# Shaping an antibody Fv against Immunity protein 22

The target is Immunity protein 22 from Pseudomonadota, or possibly one domain of it.

Target sequence: MNKIDYSDDDDFYDQGFEHKGFVSIWIGLSNDKTDMDIDVLQNLCGVGYYELNNQEINHLDFGLVPIDFLIKDLSYSDTFVDHFMHYSRLKGIDHGRWIIAQYDFKYDPLKIKRPIQNDPIFIGYFHYLTME

Starting Fv: VH: QVQLQQSGAELARPGASVKLSCKATGYTYTNQLSQWVKQRPGQGMEWIGAILLNSRVKRYTQKFKGKATLTADKSSSTAFMQLRSLASEDSAVYYCARNLKFKGKEEFEYWGQGTTLTVSS VL: QAVVTQESALTTSPGETVTLTCRSSTGAVGDDYDVNWVQEKPDHLFTGLIGGTSNRYPGVPARFSGSLIGDKAALTITGAQTEDEAIYFCALTKYSVSVFGGGTKLTVL

Numbering runs sequentially along each chain, without an antibody scheme. The site centers on the target's Y49–N54 loop and the following strand, Q55–I57, with Y13, D39, S75, Y76, Y103 and Y128 around them.

All structures here are models, and all binding outcomes are predicted from them rather than measured. Each variant is compared with the parent, the best design so far.

## Variant 1

Q: What do heavy G104T and E106L do?

A: The pair is computed to be strongly unfavorable. In the parent, the heavy G104 backbone hydrogen-bonds to target N53, which heavy E106 only grazes. The variant has no reliable pose, so contacts cannot explain the loss.

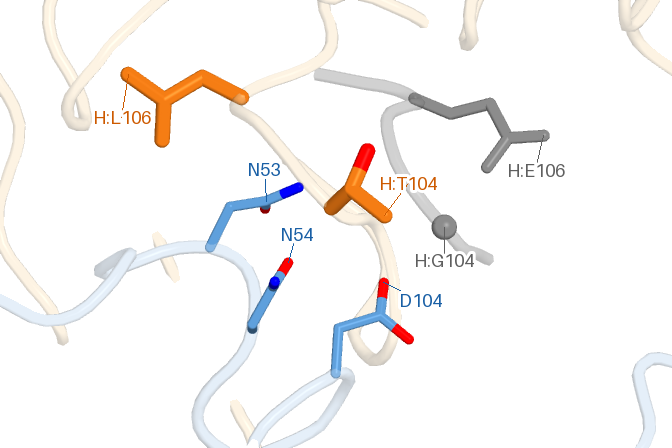
Heavy G104T and E106L on the parent's pose near target N53, N54 and D104, with old side chains gray, new ones orange and target residues blue. The close-ups each come from a single predicted structure, whose polar contacts are dashed; the text follows the consensus of the predictions, so the two can differ.

## Variant 2

Q: How does heavy N31Y fare?

A: It is computed to be unfavorable. The asparagine lies against target E56 and I57 and hydrogen-bonds to the I57 backbone. Tyrosine keeps E56 but leaves I57 to bond with target N53, while heavy F102 loses its backbone bond to E56. The larger ring may fit less well beside this strand.

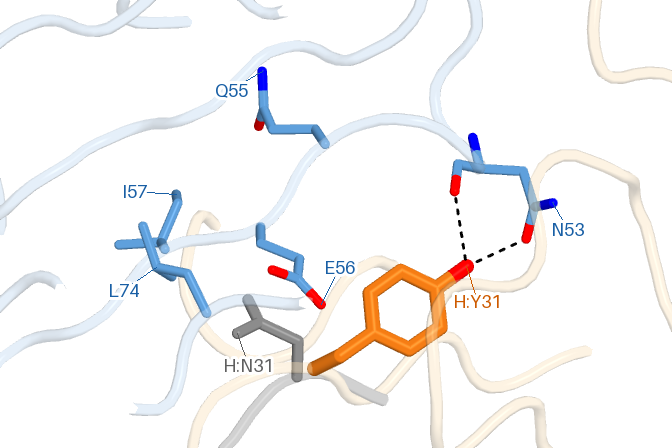
Heavy N31Y with target N53, Q55, E56 and I57.

## Variant 3

Q: What follows from heavy F102Q with light Y95F?

A: The computed effect is strongly unfavorable, and no dependable pose emerges. In the parent, heavy F102 nestles among target N54, E56, S75, Y76, Y103 and Y128, and light Y95 meets target Y13 and Y49. Polar glutamine plausibly suits the tyrosine-rich patch poorly, though the mutations are not tested separately.

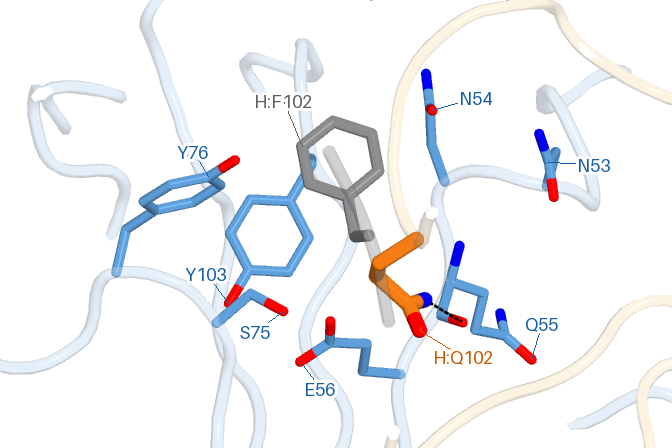
Heavy F102Q with target N54, E56, S75, Y76 and Y103.

## Variant 4

Q: What about heavy L52A with light S96R?

A: Together they are computed to be unfavorable. Alanine still touches target L52 but no longer reaches Q55. Arginine keeps a backbone bond to target Y49 but loses serine's other hydrogen bonds, to Y49, E51 and the L52 backbone. Either loss could matter, and positive charge near E51 does not rescue the pair.

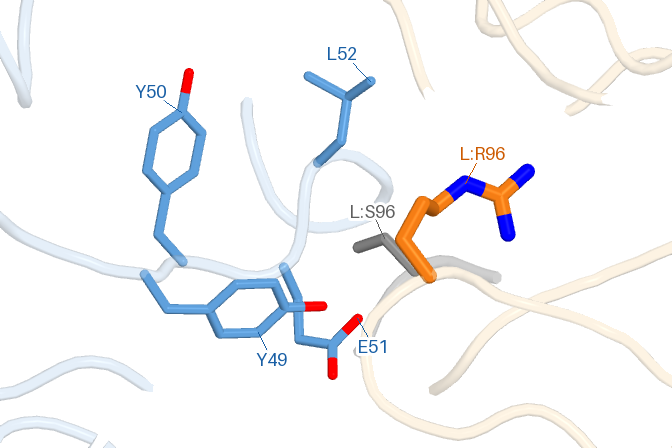
Light S96R with target Y49, Y50, E51 and L52.

## Variant 5

Q: How do heavy R56G and V57A compare with the parent?

A: They are computed to be favorable, and this variant becomes the parent. The arginine only brushes target D37, and glycine makes no lasting contact. Valine's packing against target D39 and L52 gives way to light touches from alanine.

Elsewhere, heavy T30, N31 and S55 gain hydrogen bonds to target E56, N53 and Q55, respectively, while heavy F102 and light S96 lose some. Smaller residues may let CDR-H2 settle more comfortably.

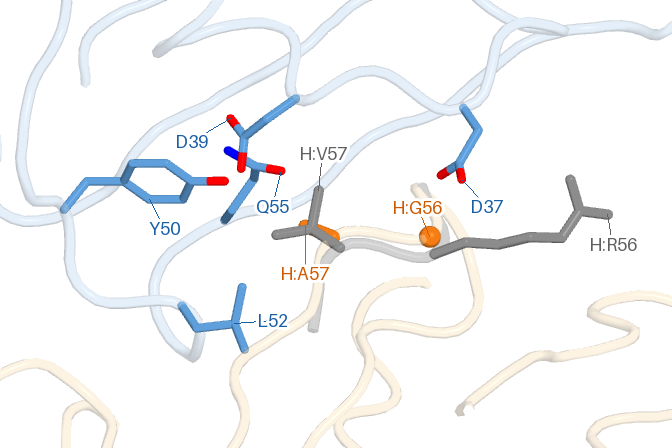
Heavy V57A and R56G with target D37, D39, L52 and Q55.

## Variant 6

Q: What happens with heavy E106L and light Y95N?

A: This combination is computed to be strongly unfavorable. Leucine packs against target N53, but asparagine trades the ring's contacts with target Y13 and Y49 for one backbone bond to Y49. Heavy R59 also loses its salt bridge to target D39. Lost aromatic packing is a plausible cause, although E106L may contribute.

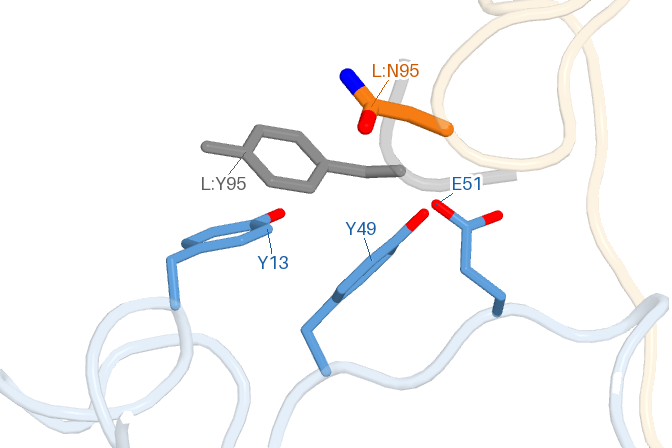
Light Y95N with target Y13, Y49 and E51.

## Variant 7

Q: What is the effect of heavy S55L and A57Y?

A: It is computed to be strongly unfavorable, with no trustworthy pose. The parent's serine hydrogen-bonds to target Q55 and rests against I57, while its alanine skims target D39, Y50, L52 and Q55. Leucine cannot make that side-chain bond, and tyrosine may crowd the loop.

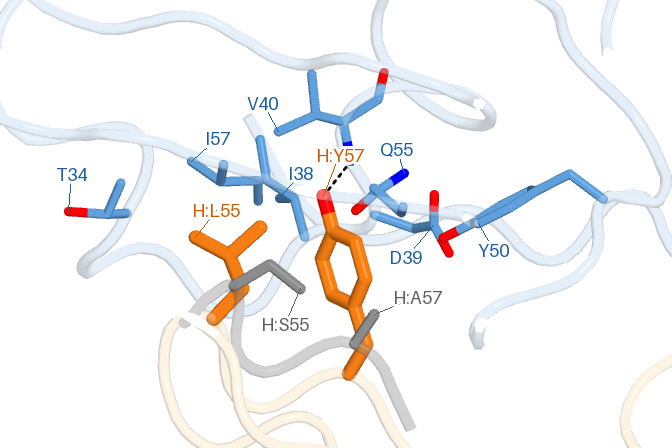
Heavy A57Y and S55L with target D39, Y50, Q55 and I57.

## Variant 8

Q: How do heavy L52F and N54F fare?

A: The two rings are computed to be unfavorable. Heavy F52 adds target I57 to leucine's Q55 contact. Heavy F54 reaches target T34, V40, I57, F62, W98 and I100, where asparagine only grazes I57. However, the pose shifts, breaking the heavy S55 bond to target Q55 and the heavy R59 bridge to target D39. The new packing apparently fails to repay those losses.

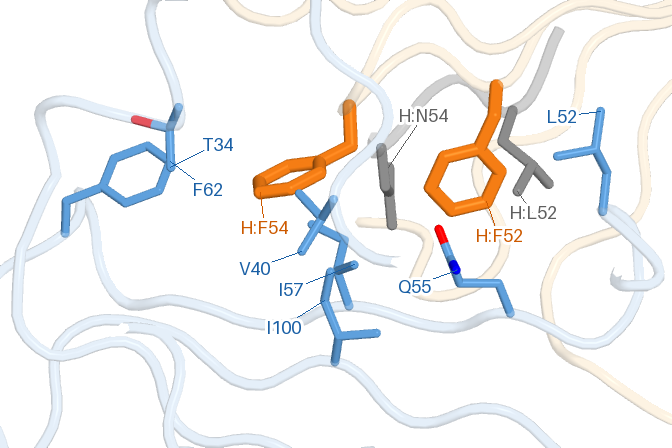
Heavy N54F and L52F with target V40, Q55, I57, F62 and I100.

## Variant 9

Q: What comes of heavy T30V with L52Y?

A: The computed result is unfavorable. Valine gives up threonine's hydrogen bond to target E56 and its contact with D73. Tyrosine keeps leucine's packing against target Q55 and adds a bond to its backbone. The missing threonine hydroxyl or the bulkier ring could be responsible.

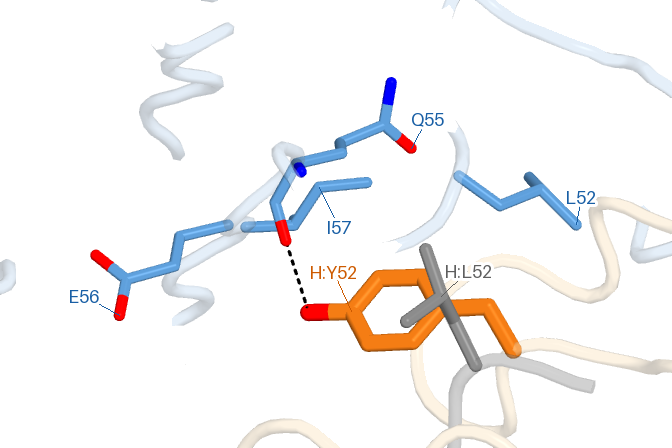
Heavy L52Y with target L52, Q55, E56 and I57.

## Variant 10

Q: What do heavy N31Y and G104H do together?

A: They are computed to be unfavorable. Tyrosine retains asparagine's bond to the target N53 backbone and spreads over N53, Q55 and E56. Histidine bonds to target D104, replacing glycine's backbone bond to N53. Since N31Y alone is unfavorable in an earlier parent, histidine need not be at fault.

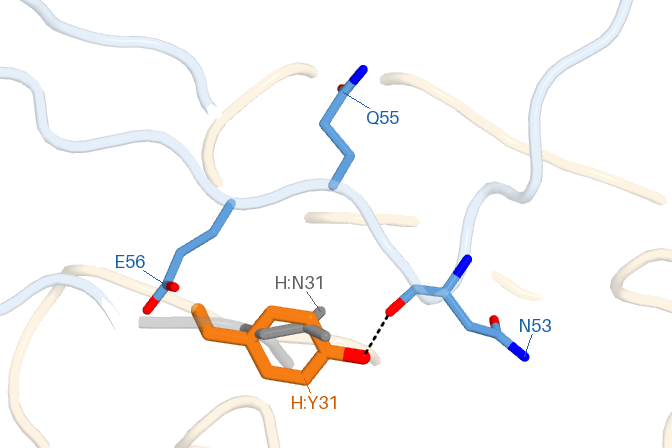
Heavy N31Y with target N53, Q55 and E56.

## Variant 11

Q: How does heavy G104S with light Y95F compare?

A: The pair is computed to be roughly neutral, and the parent stays. Serine preserves the backbone bond to target N53, and phenylalanine still meets target Y13 and Y49. The light Y95 hydroxyl therefore seems dispensable, which points toward heavy F102Q as the problem in variant 3.

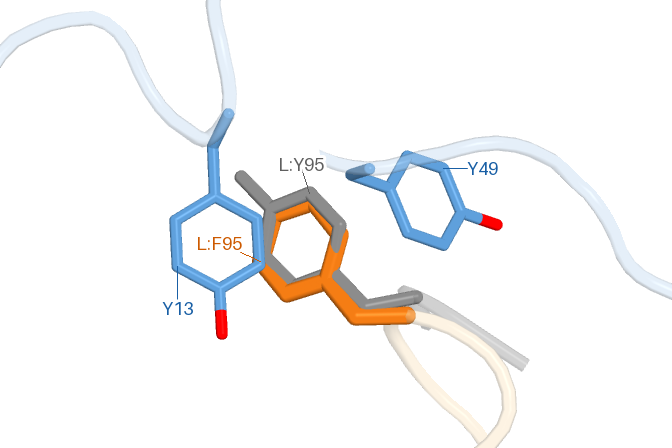
Light Y95F with target Y13 and Y49.

## Variant 12

Q: What does heavy R59Y change?

A: This mutation is computed to be unfavorable. Tyrosine keeps arginine's bond to the target Y50 backbone and its contact with L52, and adds packing against Y49. Being neutral, it cannot form the salt bridge to target D39, the likeliest reason for the decline.

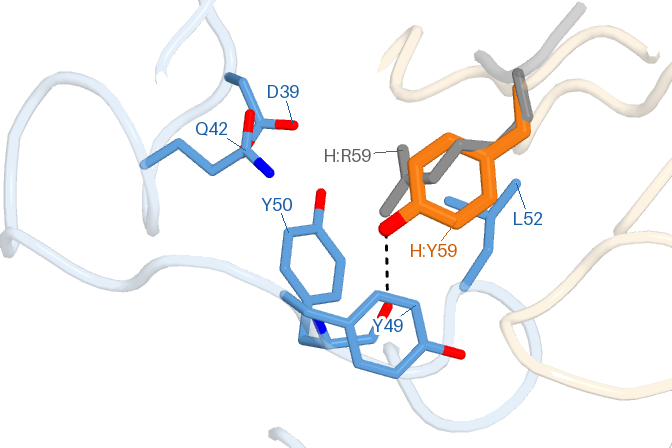
Heavy R59Y with target D39, Y49, Y50 and L52.

## Variant 13

Q: What follows from heavy G104L and E106I?

A: The pair is computed to be favorable and is carried forward. Leucine keeps the backbone bond to target N53, and isoleucine packs against N53 where glutamate hardly reaches. Hydrogen bonds around CDR-H1 also rearrange. Better packing and less negative charge near an acidic target may help, but contacts do not explain the contrast with the similar pair in variant 1.

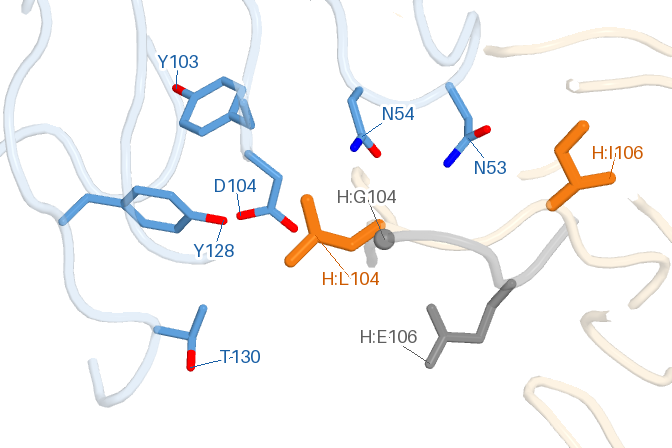
Heavy G104L and E106I with target N53, N54, Y103 and Y128.

## Variant 14

Q: How does heavy F108E fare?

A: It is computed to be favorable and is kept. Neither side chain holds a contact with the target, yet the pose shifts. Heavy K101 gains packing and a backbone-directed hydrogen bond at target N53, and the heavy K103 backbone bonds to target Y76. Heavy Y29 and N31 lose contacts with target E56 and I57. The effect appears indirect, perhaps through reshaping CDR-H3.

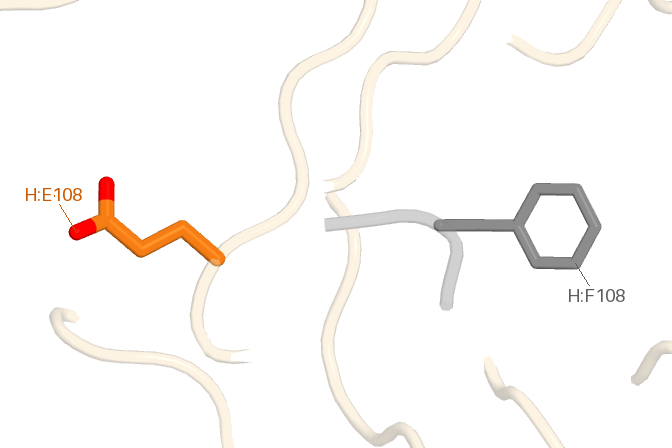
Heavy F108E, with the old binder laid onto the new pose and no target residue close enough to draw.

## What the target wants

Variant 14 is the best overall, carrying heavy R56G, V57A, G104L, E106I and F108E. It is computed to be far more favorable than the start, with a confidently modeled interface.

Final Fv: VH: QVQLQQSGAELARPGASVKLSCKATGYTYTNQLSQWVKQRPGQGMEWIGAILLNSGAKRYTQKFKGKATLTADKSSSTAFMQLRSLASEDSAVYYCARNLKFKLKIEEEYWGQGTTLTVSS VL: QAVVTQESALTTSPGETVTLTCRSSTGAVGDDYDVNWVQEKPDHLFTGLIGGTSNRYPGVPARFSGSLIGDKAALTITGAQTEDEAIYFCALTKYSVSVFGGGTKLTVL

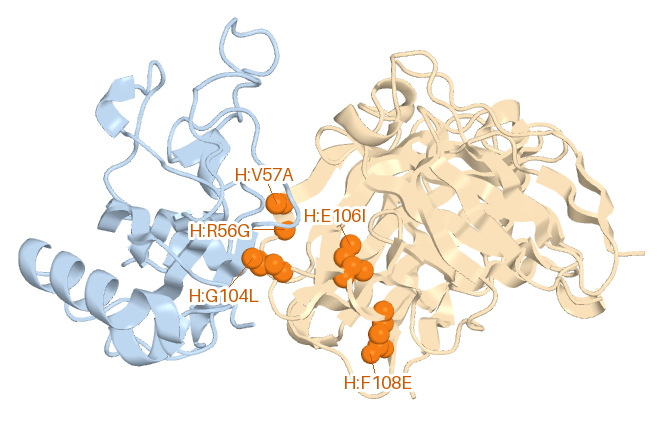
The final complex, with the target pale blue, the binder pale orange and side chains that differ from the start as orange spheres.

The predictions favor positive charge facing the target's acidic loop: heavy R59 pairs with target D39, and heavy K58 with D37. Small hydroxyl side chains supply hydrogen bonds, from heavy S55 to target Q55 and from light S96 to target E51 and the L52 backbone. Heavy K101 engages target N53.

They also favor nonpolar cover in three places. Heavy L33 and L52 meet target L52. A ring at light 95, tyrosine or phenylalanine, meets target Y13 and Y49. Heavy L104 covers target S75, Y76, Y103 and Y128, the patch that heavy F102 occupies at the start.

The predictions argue against tyrosine at heavy 31 or 59. On evidence from paired mutations, they also discourage added bulk in CDR-H2, replacing heavy L52 or light S96, and swapping the rings at heavy 102 or light 95 for polar amides. Small residues at heavy 56 and 57 and glutamate at heavy 108 are favored despite little direct contact, probably for how they position the loops.